# Side-chain replacements in a nanobody against RusA

The starting design was a nanobody that sat against the crossover junction endodeoxyribonuclease RusA, touching it with all three complementarity-determining regions (CDRs) and part of the framework. Every structure and change in binding described here was predicted by a computational model, and none was measured.

Target sequence: MVKIILDAEIPLSPPSVNTYWRANGNRRFITPKGVKFKKDMGYWVKPVMSDKRLKCELTLHFATKRKADIDNFTKAIFDSLVQNGLCVDDEQFDELHIKRGEVIKGGLIKIRVIEI

Starting nanobody: EVQVVESGGGLVQPGGSLRLSCAASGFSSGDVINTMAWYRQAPGNQHERVAIINYNGITDYRDSVKGRFTISRDNAKNTGYLQMNSLKSEDTAVYYCATRIRSLGTFGPGYDYWGQGTQVTVSS

Residues are numbered sequentially along each chain, without an antibody numbering scheme. In CDR1, Asn34 and Thr35 met target Val88. CDR2 lay across target Pro47, Met49, Gln83 and Asn84, while framework Arg49 touched target Met49 and formed a salt bridge with target Asp51. In CDR3, Arg100 and Arg102 faced the target's acidic run of Asp89, Asp90 and Glu91, and Phe107 rested against target Val17, Trp21 and Lys75.

Each variant was made from, and compared with, the best design so far, called the parent sequence.

## Gly105Asp and Gly110Gln

The first variant replaced two CDR3 glycines, Gly105 grazing target Arg28 and Gly110 grazing target Asp89. The pair was expected to leave affinity about the same, and the parent sequence was retained.

Gln110 formed a hydrogen bond with target Asp89, while Asp105 only brushed target Asn26. A new hydrogen bond may bring little when both partners must give up water to form it.

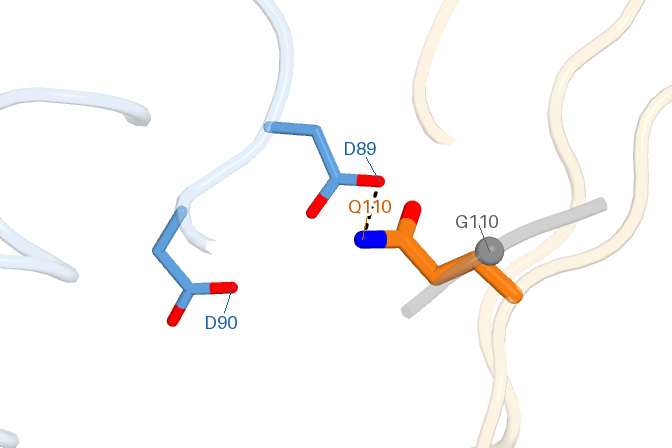
Gly110Gln beside target Asp89 and Asp90, with the old residue in gray, the new side chain in orange and target residues in blue. Each close-up shows one of several predicted models, with close polar atoms joined by dashes; the description keeps to bonds found in a majority of the models.

## Asn34Ile and Asn54Ile

Binder Asn34 hydrogen-bonded to the backbone of target Val88, and Asn54 to that of target Gln83 while also touching target Met49. Changing both to isoleucine was expected to reduce affinity greatly.

The variant could not be placed reliably on the target. An isoleucine side chain cannot hydrogen-bond, so lost backbone anchoring was a plausible cause, although neither replacement was tested alone.

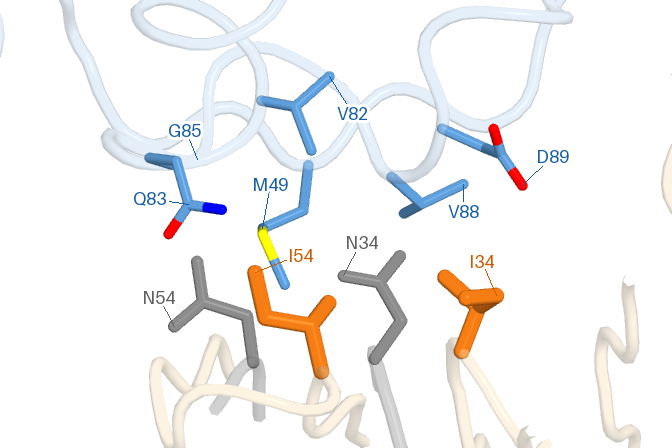
Asn54Ile and Asn34Ile with target residues including Met49, Gln83 and Val88.

## Thr35Asp and Ile52Val

In the parent sequence, Thr35 lay against target Val88 and Ile52 against target Met49. These replacements were expected to hurt badly.

No dependable arrangement of the complex emerged. A charge beside the target's valine and a shorter side chain beside its methionine could each have weakened nonpolar packing.

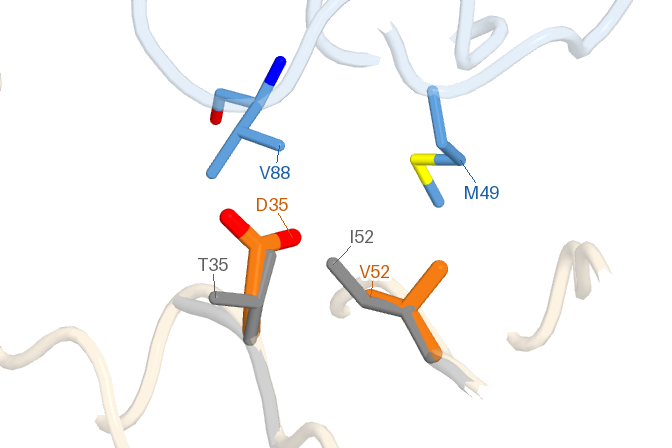
Thr35Asp and Ile52Val laid onto the parent's pose, with target Met49 and Val88.

## Thr35Arg and Gly110Leu

Here arginine replaced the threonine touching target Val88, and leucine replaced the glycine at the edge of target Asp89. The combination was expected to reduce affinity.

Its binding geometry was uncertain. Both new side chains were bulkier, so crowding was one possible explanation.

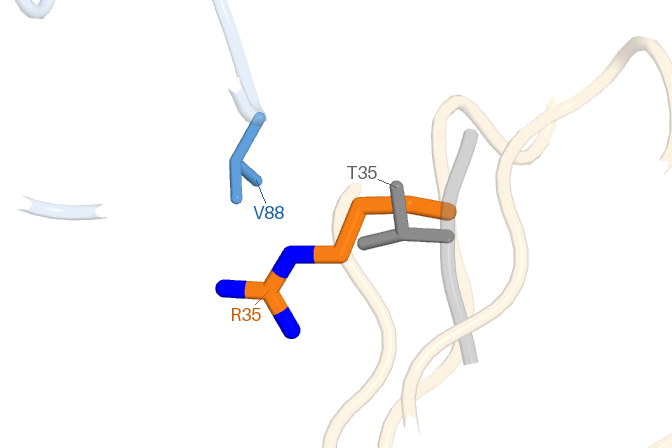
Thr35Arg beside target Val88.

## Asn54Gly and Tyr55Asp

Within CDR2, Asn54 contacted target Met49 and the Gln83 backbone, whereas Tyr55 had no consistent partner. Replacing the two was expected to hurt.

The model gave no trustworthy placement. Glycine would remove the asparagine's hydrogen bond and might loosen the loop, but the added aspartate could also have contributed.

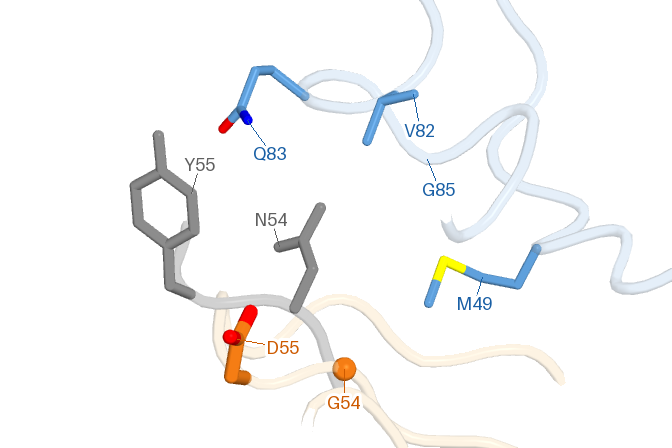
Asn54Gly and Tyr55Asp with target Met49, Val82, Gln83 and Gly85.

## Ser29Gln and Asn56Thr

Ser29 in CDR1 made no lasting contact, while Asn56 in CDR2 hydrogen-bonded to the backbone and side chain of target Gln83. Reduced affinity was expected for this variant, leaving the starting design as the parent sequence.

New contacts could not be assigned with confidence. Threonine, being shorter and lacking an amide, probably could not reproduce the asparagine's bonding.

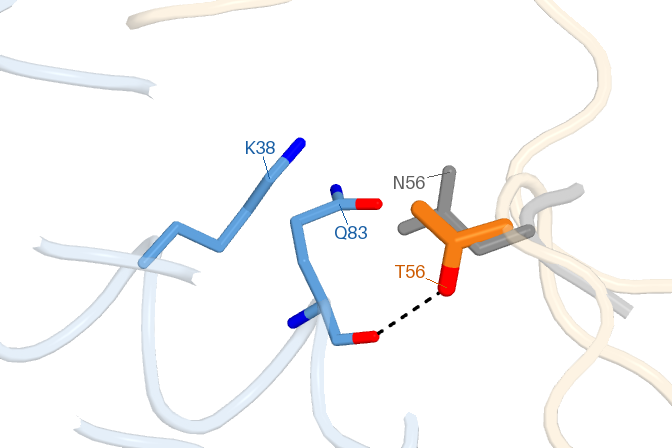
Asn56Thr with target Lys38 and Gln83.

## Asp60Asn

Asp60 in CDR2 rested against target Met49. Exchanging its carboxylate for an amide was expected to enhance affinity greatly, and this variant became the parent sequence.

Asn60 hydrogen-bonded to the backbone of target Pro47 and fitted against target Val48 and Met49, although binder Arg49 lost its packing with that methionine. Asparagine is nearly the same size as aspartate but can donate a hydrogen bond to a backbone carbonyl. That ability, along with the removal of a charge beside nonpolar residues, likely explained the gain.

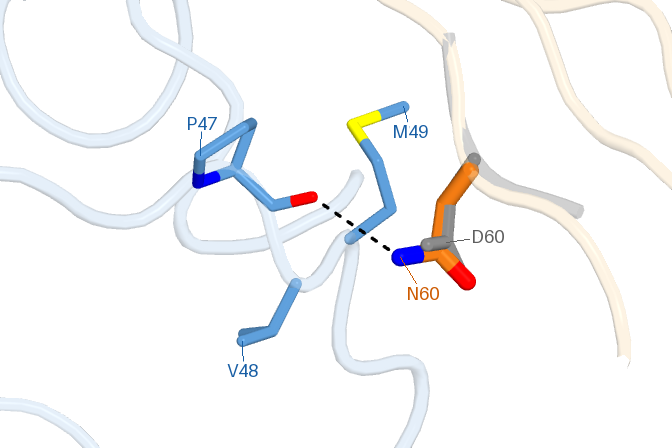
Asp60Asn beside target Pro47, Val48 and Met49.

## Gly105Tyr and Phe107Asp

In CDR3, Gly105 scarcely reached target Arg28, and Phe107 lay against target Val17, Trp21, Arg28 and Lys75. Together the replacements were expected to help, and both were carried forward with Asn60.

Tyr105 settled against target Arg27 and Phe29, and its backbone hydrogen-bonded to that of target Arg28. Asp107 packed against target Arg28 and formed salt bridges with it and target Lys75. Elsewhere, binder Tyr39 gained a hydrogen bond to target Asp51. Strand contact and charge pairing apparently outweighed the lost phenylalanine packing, though this comparison could not divide the credit.

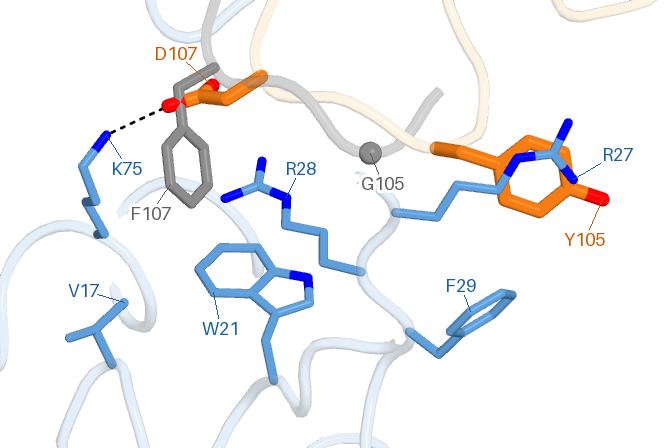
Phe107Asp and Gly105Tyr with target Val17, Trp21, Arg27, Arg28, Phe29 and Lys75.

## Ile58Asn

Ile58 in CDR2 sat against target Pro47 and Asn84. An asparagine there was expected to reduce affinity.

The nanobody adopted a different pose, with Asn58 hydrogen-bonding to the backbone of target Gly42, Tyr43 and Val45. The nonpolar isoleucine may have held CDR2 in a position for which these polar contacts were a poor substitute.

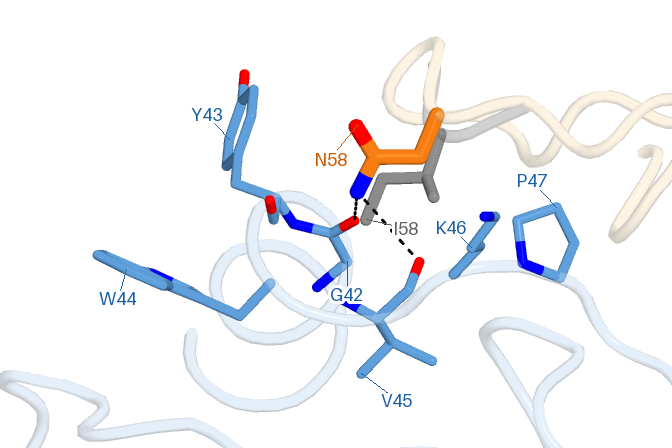
Ile58Asn with the old binder laid onto the new pose, showing target Gly42 through Pro47.

## Arg100Val

Arg100 in CDR3 lay along target Asp89 and formed salt bridges with it and target Glu91. A large reduction in affinity was expected from the change to valine.

Val100 only skimmed target Val88 and Asp89. Binder Tyr39 also lost its bond to target Asp51, and Asp107 its packing against target Arg28. The likeliest cause was the loss of a long, positive side chain at an acidic patch.

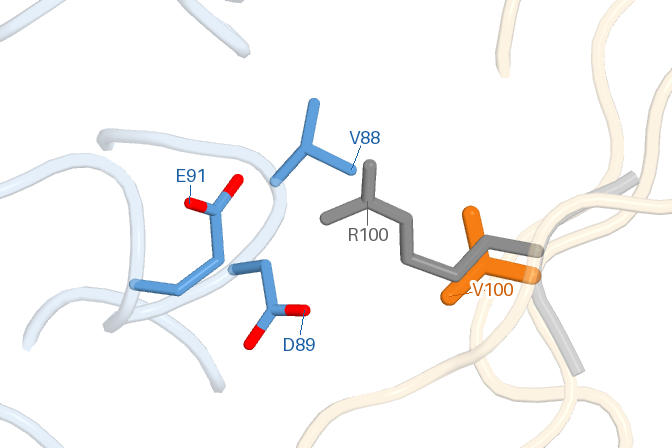
Arg100Val with target Val88, Asp89 and Glu91.

## Arg100Asn

The same arginine, paired with target Asp89 and Glu91, was next replaced by asparagine. This was expected to hurt.

Asn100 hardly reached target Asp89, and Tyr105 lost its contacts with target Arg28 and Phe29. However, binder Pro109 now met target Glu91, and the Gly110 backbone bonded to target Asp89. These additions may have made the lost salt bridges less costly than with valine.

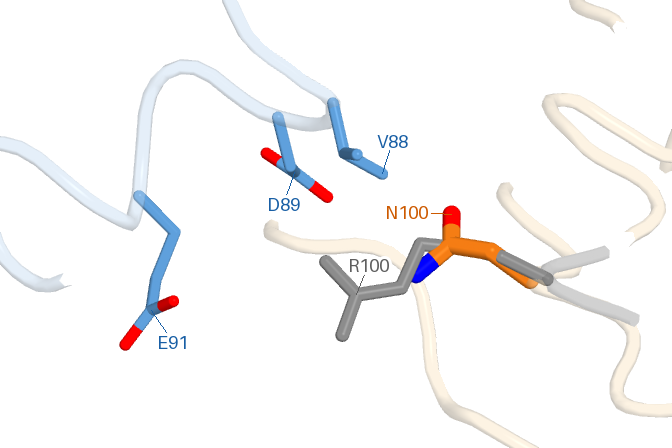
Arg100Asn with target Val88, Asp89 and Glu91.

## Ile52Tyr and Arg100Met

This variant altered Ile52, which touched target Met49, together with the arginine bridging target Asp89 and Glu91. The replacements were expected to reduce affinity sharply.

No reliable pose was obtained. Methionine offers length without charge, and tyrosine may have been too large for the isoleucine's place, but their effects could not be separated.

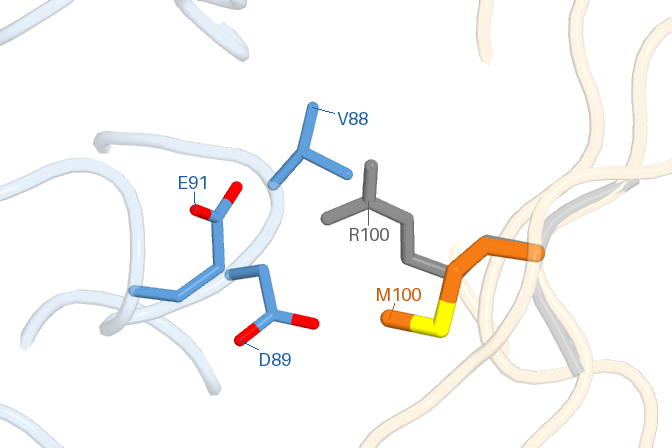
Arg100Met laid onto the parent's pose, with target Val88, Asp89 and Glu91.

## Thr35Ser and Asn60Asp

Binder Thr35 contacted target Val88. In the current parent sequence, Asn60 bonded to the backbone of target Pro47 and Val48 and lay against Val48 and Met49. Replacing both was expected to hurt considerably.

Ser35, lacking threonine's methyl group, kept little contact with the valine. Asp60 retained the packing but lost the hydrogen bonds, and CDR3 loosened from target Arg28 and Phe29 while gaining contacts around the acidic patch. The result agreed with the earlier benefit of Asp60Asn, although serine may have shared the blame.

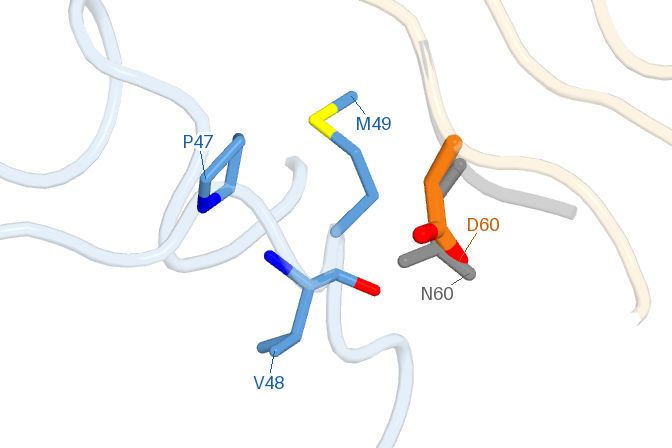
Asn60Asp beside target Pro47, Val48 and Met49.

## Asn60Met and Arg100Lys

Methionine replaced the asparagine bonded to target Pro47 and Val48, and lysine replaced the arginine paired with target Asp89 and Glu91. The expected result was much reduced affinity.

Met60 touched only target Met49. Lys100 lay against target Val88 and Asp89 without forming salt bridges. Positive charge alone may therefore not substitute for arginine's reach and broad guanidinium group, though the lost bonds at position 60 could also account for the decline.

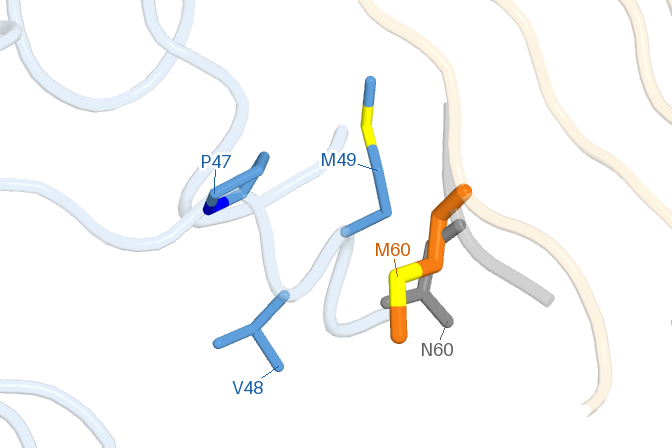
Asn60Met beside target Pro47, Val48 and Met49.

## Asn56Thr and Ile58Gln

In CDR2, Asn56 bonded to target Gln83, and Ile58 rested on target Pro47 and Asn84. This pair of replacements was expected to hurt severely.

Both new residues found other partners. Thr56 bonded to the backbone of target Gly42 and Gln58 to that of target Tyr43, while binder Asn60 and Tyr105 lost some of their contacts. As with Ile58Asn, a polar residue at position 58 accompanied a move toward an apparently less favorable site.

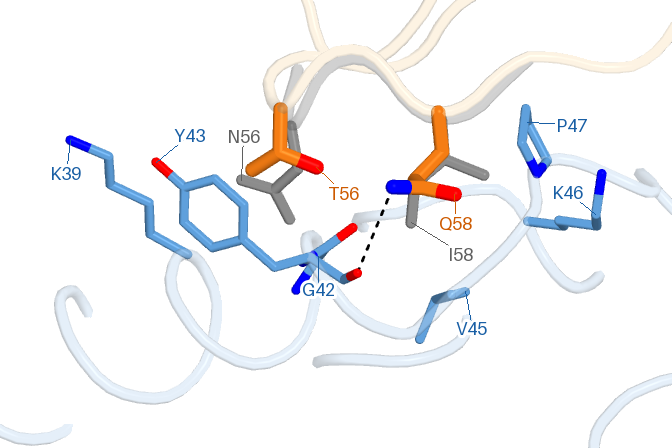
Ile58Gln and Asn56Thr with the old binder laid onto the new pose, near target Gly42, Tyr43, Val45 and Pro47.

## Tyr105Asp

Tyr105 in CDR3 lay against target Arg27 and Phe29 and shared a backbone hydrogen bond with target Arg28. Aspartate in its place was expected to reduce affinity.

Asp105 formed a salt bridge with target Arg27, and binder Thr106 made a backbone bond to target Arg28. The ring's packing disappeared, however, as did that of Asp107 against target Arg28. A broad aromatic surface seemed to suit this strand better than another negative charge.

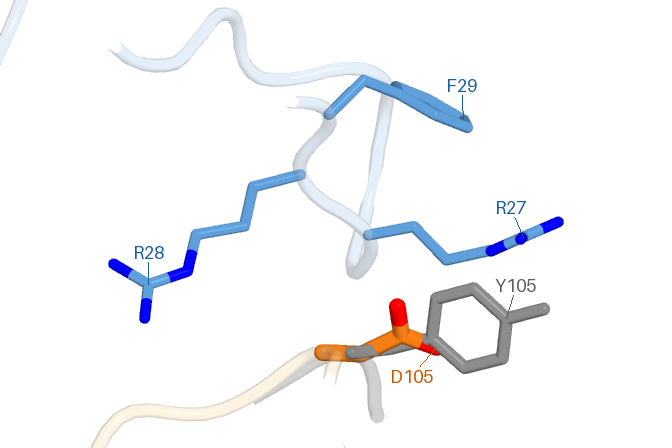
Tyr105Asp with target Arg27, Arg28 and Phe29.

## Asp31Tyr and Arg102Lys

Asp31 in CDR1 had no persistent contact, and Arg102 in CDR3 formed a salt bridge with target Asp89. The two replacements were expected to enhance affinity, and both entered the parent sequence.

Lys102 kept the salt bridge and added packing against target Asp89. Tyr31 found no steady partner, and Asn60 lost its bond to the target Val48 backbone. A closer lysine fit may have helped, but the contacts did not clearly explain the gain, and neither replacement was isolated.

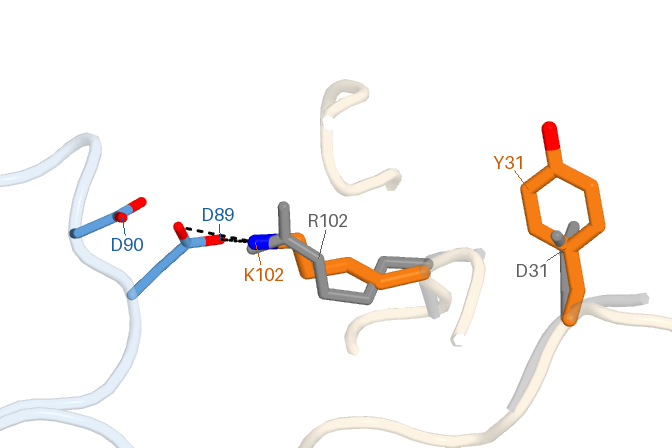
Arg102Lys and Asp31Tyr with target Asp89 and Asp90.

## The resulting design and the target's preferences

The best design carried Asp31Tyr, Asp60Asn, Arg102Lys, Gly105Tyr and Phe107Asp. Together they were expected to enhance affinity greatly over the starting design, and the interface was predicted with confidence.

Final nanobody: EVQVVESGGGLVQPGGSLRLSCAASGFSSGYVINTMAWYRQAPGNQHERVAIINYNGITNYRDSVKGRFTISRDNAKNTGYLQMNSLKSEDTAVYYCATRIKSLYTDGPGYDYWGQGTQVTVSS

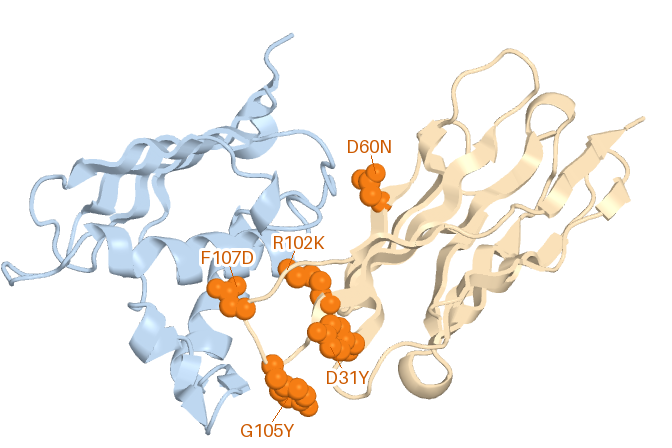
The whole final complex, with the target in pale blue, the binder in pale orange and side chains that differ from the start as orange spheres.

The predictions favored a binder that offered amides to the target's backbone. The clearest case was Asn60 beside target Pro47, while support for Asn34, Asn54 and Asn56 near target Val88 and Gln83 came only from paired replacements. Compact packing accompanied these bonds, with Thr35 on target Val88, Ile52 on target Met49 and Ile58 on target Pro47. Binder Arg49 paired with target Asp51 but was never varied.

In CDR3, the predictions favored arginine at position 100 for target Asp89 and Glu91, with lysine accommodated at 102. They also favored an aromatic ring at 105 along target Arg27 to Phe29, combined with aspartate at 107 facing target Arg28 and Lys75.

The replacements to avoid, by these predictions, were those that removed Arg100, took away the backbone-binding amides, put a charge at binder position 35 or made position 58 polar. New hydrogen bonds or salt bridges did not reliably repay the loss of those interactions.